A tryptophan, set on a strand among other aromatic residues and a scattering of charged ones, marked the binding site on the target, a bacterial right-handed beta helix domain-containing protein. The binder was a nanobody (VHH).

Target sequence, possibly a single domain of the protein: MELEDCDITSQSLTCVAIHDGADPRLRGNRIHDGKQDGVFVYDSGQGVLEDNDIFGNTLSGVEIRKGGNPTLRGNRINNNDYWAVWVHDGGGGTIEDNDLSGNALGAWDVSDDSESNLRRARNKE

Starting nanobody: QVQLQESGGGLVQAGDSLRLSCAASGRIGSNDYMGWFRQAPGKEREFVAASVRRSVYADSVKGRFTISRNNAKNTVYLQMNSLKPEDTAVYYCVARQLTFDEDYDGYIRLEYWGQGTQVTVSS

The predicted pose of the binder on its target:
Amino acid sequence: MELEDCDITSQSLTCVAIHDGADPRLRGNRIHDGKQDGVFVYDSGQGVLEDNDIFGNTLSGVEIRKGGNPTLRGNRINNNDYWAVWVHDGGGGTIEDNDLSGNALGAWDVSDDSESNLRRARNKE
Amino acid sequence: QVQLQESGGGLVQAGDSLRLSCAASGRIGSNDYMGWFRQAPGKEREFVAASVRRSVYADSVKGRFTISRNNAKNTVYLQMNSLKPEDTAVYYCVARQLTFDEDYDGYIRLEYWGQGTQVTVSS
Repeated sequence: MELEDCDITSQSLTCVAIHDGADPRLRGNRIHDGKQDGVFVYDSGQGVLEDNDIFGNTLSGVEIRKGGNPTLRGNRINNNDYWAVWVHDGGGGTIEDNDLSGNALGAWDVSDDSESNLRRARNKE
Repeated sequence: QVQLQESGGGLVQAGDSLRLSCAASGRIGSNDYMGWFRQAPGKEREFVAASVRRSVYADSVKGRFTISRNNAKNTVYLQMNSLKPEDTAVYYCVARQLTFDEDYDGYIRLEYWGQGTQVTVSS
């Protein structure tokens, strides 16, 4: 599945949930005003998220747990009420070349058990 | 349920200091959000400061206000120095908890507000 140039919001929970091995492509979307996260990746969810704007969400921009393993490149993640990226409970991923500045609690919250599963490079904080 | 009770407000002169306290009646974890908002007459509520893993401040109070917390007492403090008349407002304590929801298979945010304490700074 591929979503491109969409305006995605939610009135109840997270804007985009990726789980159960799903591997969507999300490019150039506006993912905002979620009542939890912008994007929630869990239960072995994957996904490739490129050049998205992820903002104004009640928790984090992107939350990753329970074997979630997305690729995030070139995204702008800002103005979220918690972190830009929250990785815990065995989450992981490849997160490179993103602008993670401007979130209420900072760019990252990464649990000790997720550190080895996470590759990060060239992210603005 | 968590109940929040603010204290320490009052009437002071410009340049004075005040220390606000907010005690929680329920458990607030050491990594849970505790913070302060304020609302001046006729204005929207605005963020002042928060403590989660580290302190975060609104630009208008940086360098003058310091947030701290005593997790053993479930209490957060706001030390307000060099007070100005524009700091006059009702100050609200806010706590936010992330709780696991088995139906959602993820965390949801619970948010609690105190009743507020008045701070008045005369010129």

All structures and outcomes here were computed, with each verdict resting on a predicted interface and none on an experiment. Numbering is sequential along each chain and follows no antibody scheme. Each variant was made from the current lead, initially the starting nanobody, and compared with it.

## V56→L and R109→G

Relative to the current lead, V56→L with R109→G was predicted to disfavor complex formation. In CDR3, R109 had formed a salt bridge with target D81, hydrogen-bonded to the backbone of T58 and lain against T58, L59 and Y82, whereas V56 in CDR2 only grazed target A104. The variant could not be placed reliably, but losing the arginine side chain was the likelier cause.

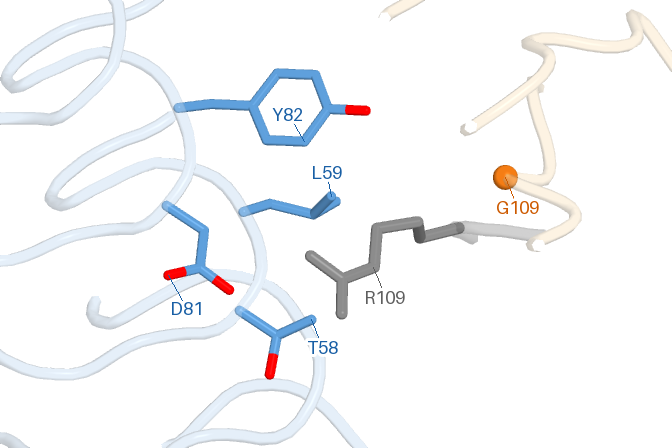
R109→G overlaid on the lead's pose near target T58, L59, D81 and Y82, with the old side chain gray, the new one orange and target residues blue. Dashes in these pictures mark polar contacts in a single prediction; some don't hold up in repeat predictions, and the text doesn't count them.

## L98→F and R109→W

The L98→F and R109→W substitutions seemed to hurt predicted binding. L98 in CDR3 had rested against target Y82 and W86. No dependable pose emerged, though phenylalanine may have crowded those rings, and tryptophan could not replace the charge that paired with target D81.

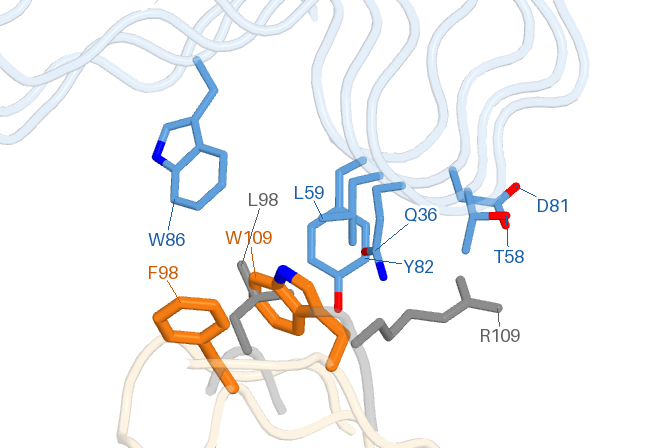
R109→W and L98→F overlaid on the lead's pose, near target L59, D81, Y82 and W86.

## L98→I and I108→K

With L98→I and I108→K introduced, binding was expected to weaken. I108 in CDR3 had leaned on target Q36, and the new contacts were uncertain. Lysine added a charge there, while isoleucine, branching closer to the backbone than leucine, may have fitted target Y82 and W86 less well.

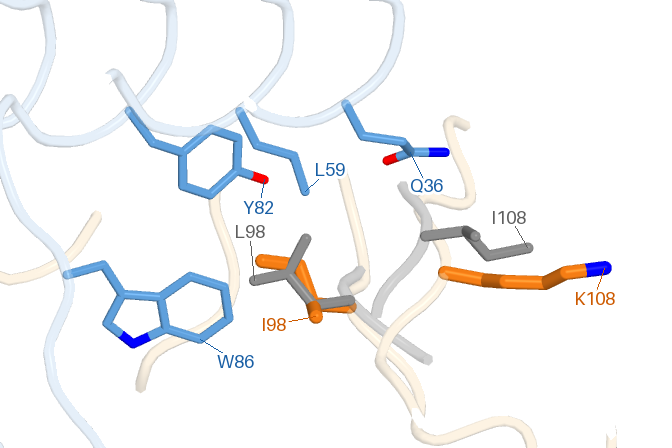
L98→I and I108→K overlaid on the lead's pose, near target Q36, L59, Y82 and W86.

## Y33→M and R96→S

Upon Y33→M and R96→S, the complex was predicted to form less readily. Y33 in CDR1 had covered target L105, and R96 in CDR3 had lain against target Y82. The variant's placement was unresolved, but serine was probably too short to reach Y82, and methionine lacked tyrosine's flat face.

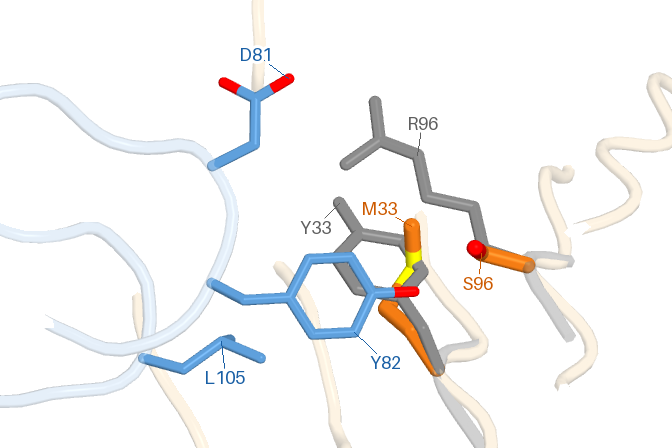
R96→S and Y33→M overlaid on the lead's pose, near target D81, Y82 and L105.

## L98→Y and Y104→F

The computed verdict on L98→Y with Y104→F was that the pair seemed to hurt binding. Y104 in CDR3 had contacted target L13 and F40 and hydrogen-bonded to T14. Phenylalanine lacked its hydroxyl, and position 98 again gained bulk. Either could have mattered, and no reliable structure distinguished them.

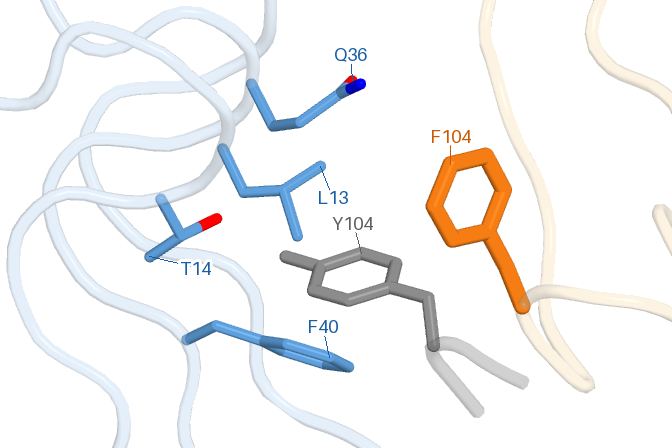
Y104→F overlaid on the lead's pose, near target L13, T14, Q36 and F40.

## F100→Y and I108→F

Compared with the current lead, F100→Y with I108→F seemed to disfavor the modelled complex. F100 in CDR3 had only brushed target R65, while I108 met target Q36. A rigid ring may have been awkward at 108, but the pose was uncertain and neither substitution was tested alone.

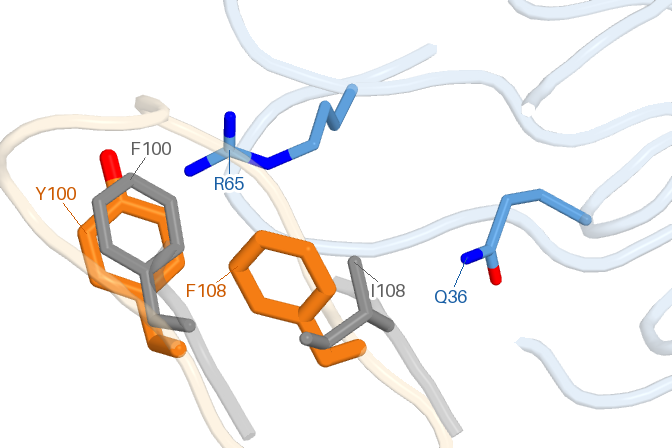
I108→F and F100→Y overlaid on the lead's pose, near target Q36 and R65.

## R53→G and D105→T

The R53→G and D105→T substitutions were predicted to hurt. R53 in CDR2 had formed a salt bridge with target D109. D105 in CDR3 had paired with target R65 and K66, although it also sat near the like-charged D43. No clear binding mode remained, and the lost charge pairs plausibly outweighed any relief from repulsion.

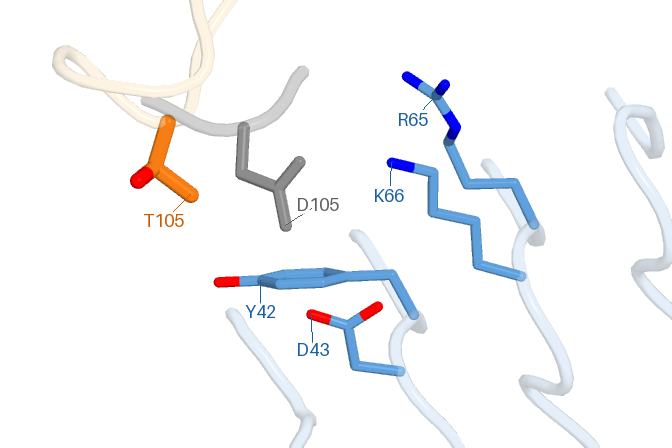
D105→T with target Y42, D43, R65 and K66.

## Y33→V and L98→V

Once Y33→V and L98→V were introduced, predicted binding weakened. Both positions stayed hydrophobic, but valine may have been too short to reach target L105 from 33, or target Y82 and W86 from 98. There was no trustworthy pose to confirm this.

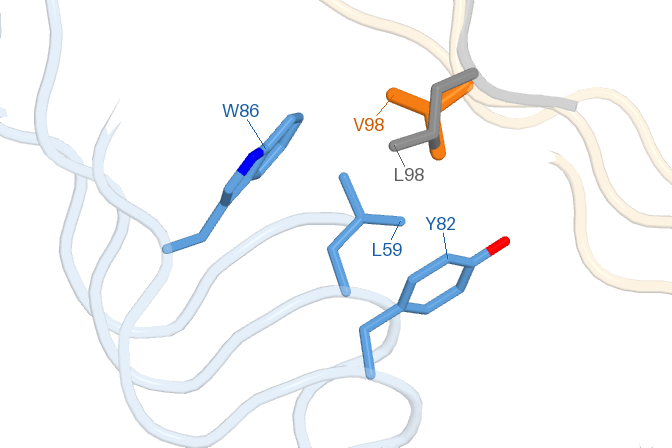
L98→V overlaid on the lead's pose, near target L59, Y82 and W86.

## V52→K and R53→L

After V52→K and R53→L, the modelled complex formed less readily, and its geometry was uncertain. V52 had touched target L105, while R53 paired with target D109. Shifting the positive charge one place along CDR2 probably mismatched both, offering lysine to a nonpolar side chain and leucine to an acid.

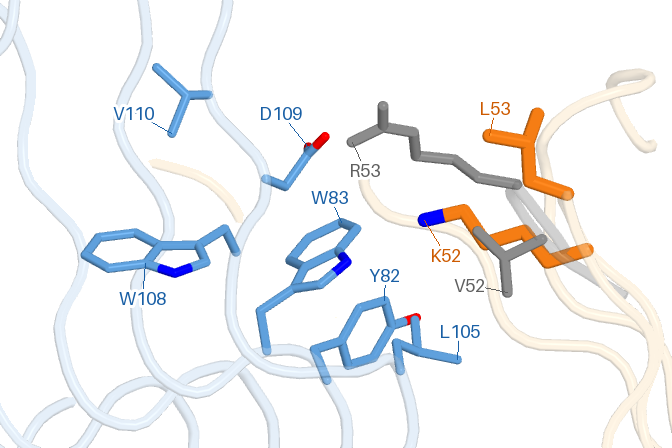
V52→K and R53→L with target residues including W83, L105 and D109.

## L98→F and D105→N

The prediction for L98→F with D105→N was weaker binding, so the starting nanobody remained the lead. Asparagine kept aspartate's shape without the charge that attracted target R65 and K66. With no settled pose, that loss could not be separated from the added bulk beside target Y82 and W86.

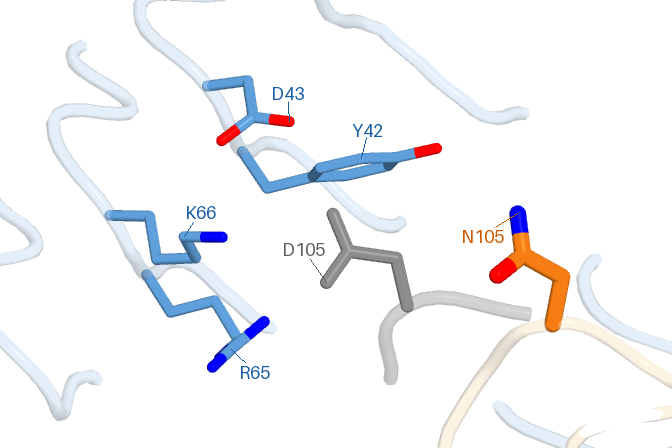
D105→N overlaid on the lead's pose, near target Y42, D43, R65 and K66.

## R54→N and Y104→H

Relative to the current lead, R54→N with Y104→H was predicted to favor complex formation, and both were carried forward. Position 54 in CDR2 made no consistent target contact before or after. The smaller H104 still touched target L13 but gave up F40 and the hydrogen bond to T14.

Elsewhere, binder V52 gained contact with target W83, and binder Y107 gained a backbone hydrogen bond to target Q36. Binder D105 lost its backbone hydrogen bond to target R65 and its salt bridge with K66. The loops may have settled into a better overall fit, since the contacts at the substituted positions did not explain the gain.

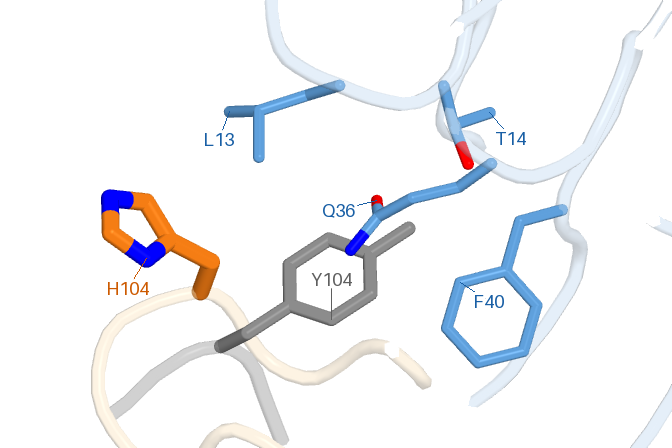
Y104→H with target L13, T14, Q36 and F40.

## G106→W and Y107→G

The G106→W and Y107→G substitutions seemed to hurt predicted binding severely. In CDR3, Y107 had nestled against target E63, W86 and H88, while G106 skimmed target Q36 and F40. The variant could not be positioned with confidence. It removed a well-seated ring and added a larger one where there was probably little room.

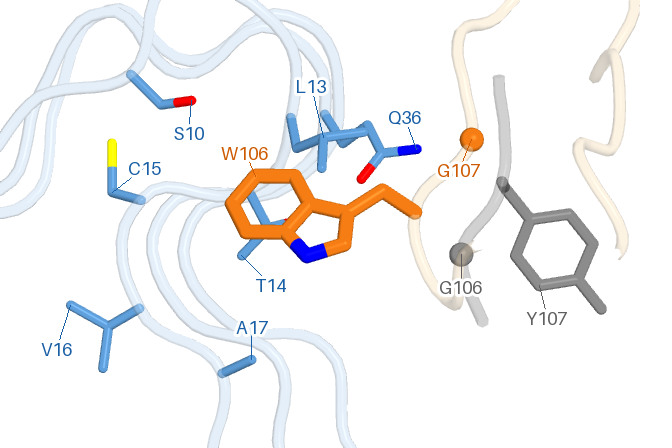
Y107→G and G106→W overlaid on the lead's pose, near target residues including L13, T14 and Q36.

## L98→S and R109→K

With L98→S and R109→K introduced, binding was expected to weaken greatly, and no convincing pose was found. Small, polar serine was presumably a poor partner for target Y82 and W86. Lysine kept a positive charge for target D81, but lacked the flat, branched tip that lets arginine hydrogen-bond in several directions.

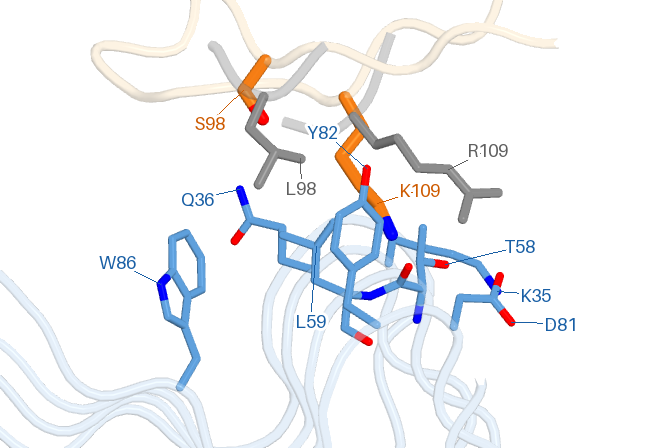
R109→K and L98→S overlaid on the lead's pose, near target T58, D81, Y82 and W86.

## F100→Y and D105→P

Upon F100→Y and D105→P, the complex was predicted to form far more readily, and this variant became the lead. Where F100 had hardly reached target R65, Y100 lay against both R65 and F40 and hydrogen-bonded to R65. P105 kept the contact with target Y42 that D105 had by then adopted.

The added hydroxyl may have secured the ring, while proline may have stiffened CDR3. F100→Y had also appeared in a poorer variant, with I108→F on the starting nanobody, so the credit belonged to the pair in this setting.

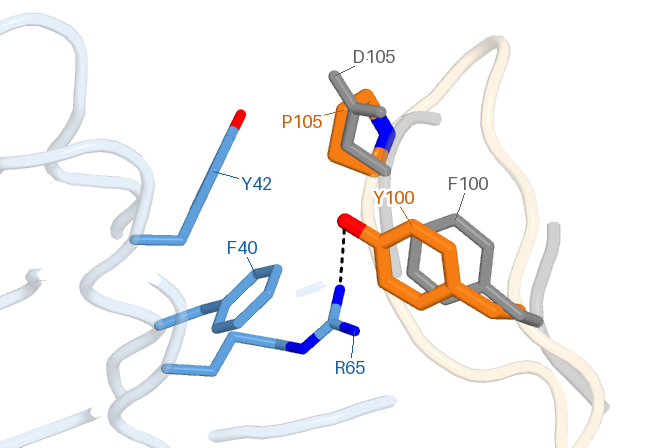
D105→P and F100→Y with target F40, Y42 and R65.

## D103→A and P105→Y

The computed verdict on D103→A with P105→Y was that they seemed to hurt binding, and neither was kept. Position 103 had no steady contact in either form. Despite its size, Y105 only grazed target F40 and Y42, whereas proline had sat against Y42. Binder L98 gained target L59, but binder Y100 lost target F40 and binder Y107 lost target E63, suggesting that the loop had shifted.

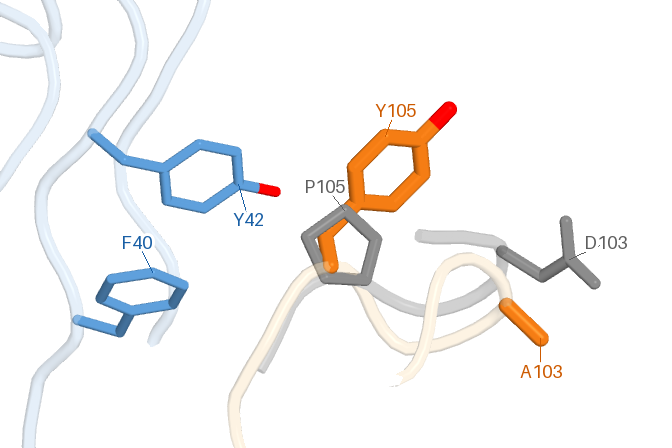
P105→Y and D103→A with target F40 and Y42.

## Y33→R and G106→L

Against the current lead, Y33→R with G106→L was predicted to strongly disfavor complex formation. Arginine put a charge where tyrosine had covered target L105, and leucine added bulk near target Q36 and F40. The new contacts could not be established. Both replacements of G106 were consistent with a need for glycine's small size or flexibility, though neither was tested alone.

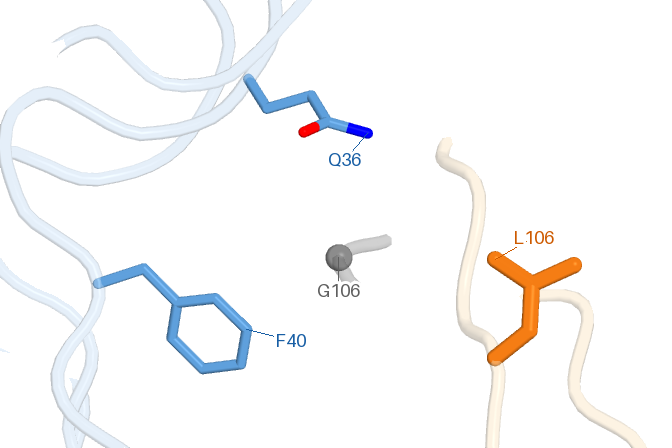
G106→L overlaid on the lead's pose, near target Q36 and F40.

## The final design and what the target wanted

The best design carried R54→N, F100→Y, Y104→H and D105→P. Its predicted binding was far better than that of the starting nanobody, and its interface was modelled with confidence.

Final sequence: QVQLQESGGGLVQAGDSLRLSCAASGRIGSNDYMGWFRQAPGKEREFVAASVRNSVYADSVKGRFTISRNNAKNTVYLQMNSLKPEDTAVYYCVARQLTYDEDHPGYIRLEYWGQGTQVTVSS

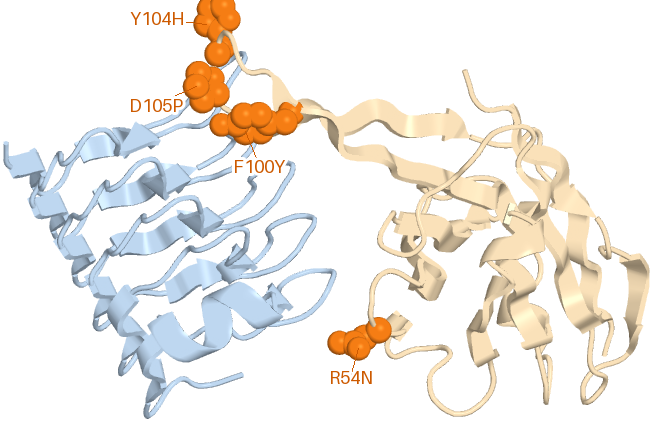
The whole final complex, with the target pale blue, the binder pale orange and the side chains that differ from the start as orange spheres.

The predictions favored an interface carried mainly by CDR3. Leucine at 98 met target Y82 and W86, tyrosine at 107 met target E63, W86 and H88, and arginine at 109 linked target D81 with the T58 backbone. Tyrosine at 100, against target F40 and R65, was favored together with proline at 105, against target Y42. Histidine at 104 was favored together with asparagine at 54, for less clear reasons. In support, binder Y33, V52 and V56 gave target L105 a nonpolar cover, binder R96 lay against target Y82, and binder R53 paired with target D109.

Because substitutions always came in pairs, preferences at single positions remained inferences. The predictions argued against reshaping L98, replacing R109 or R53, removing the ring at 107, adding bulk at 106, trading proline for tyrosine at 105, and putting charge beside target L105.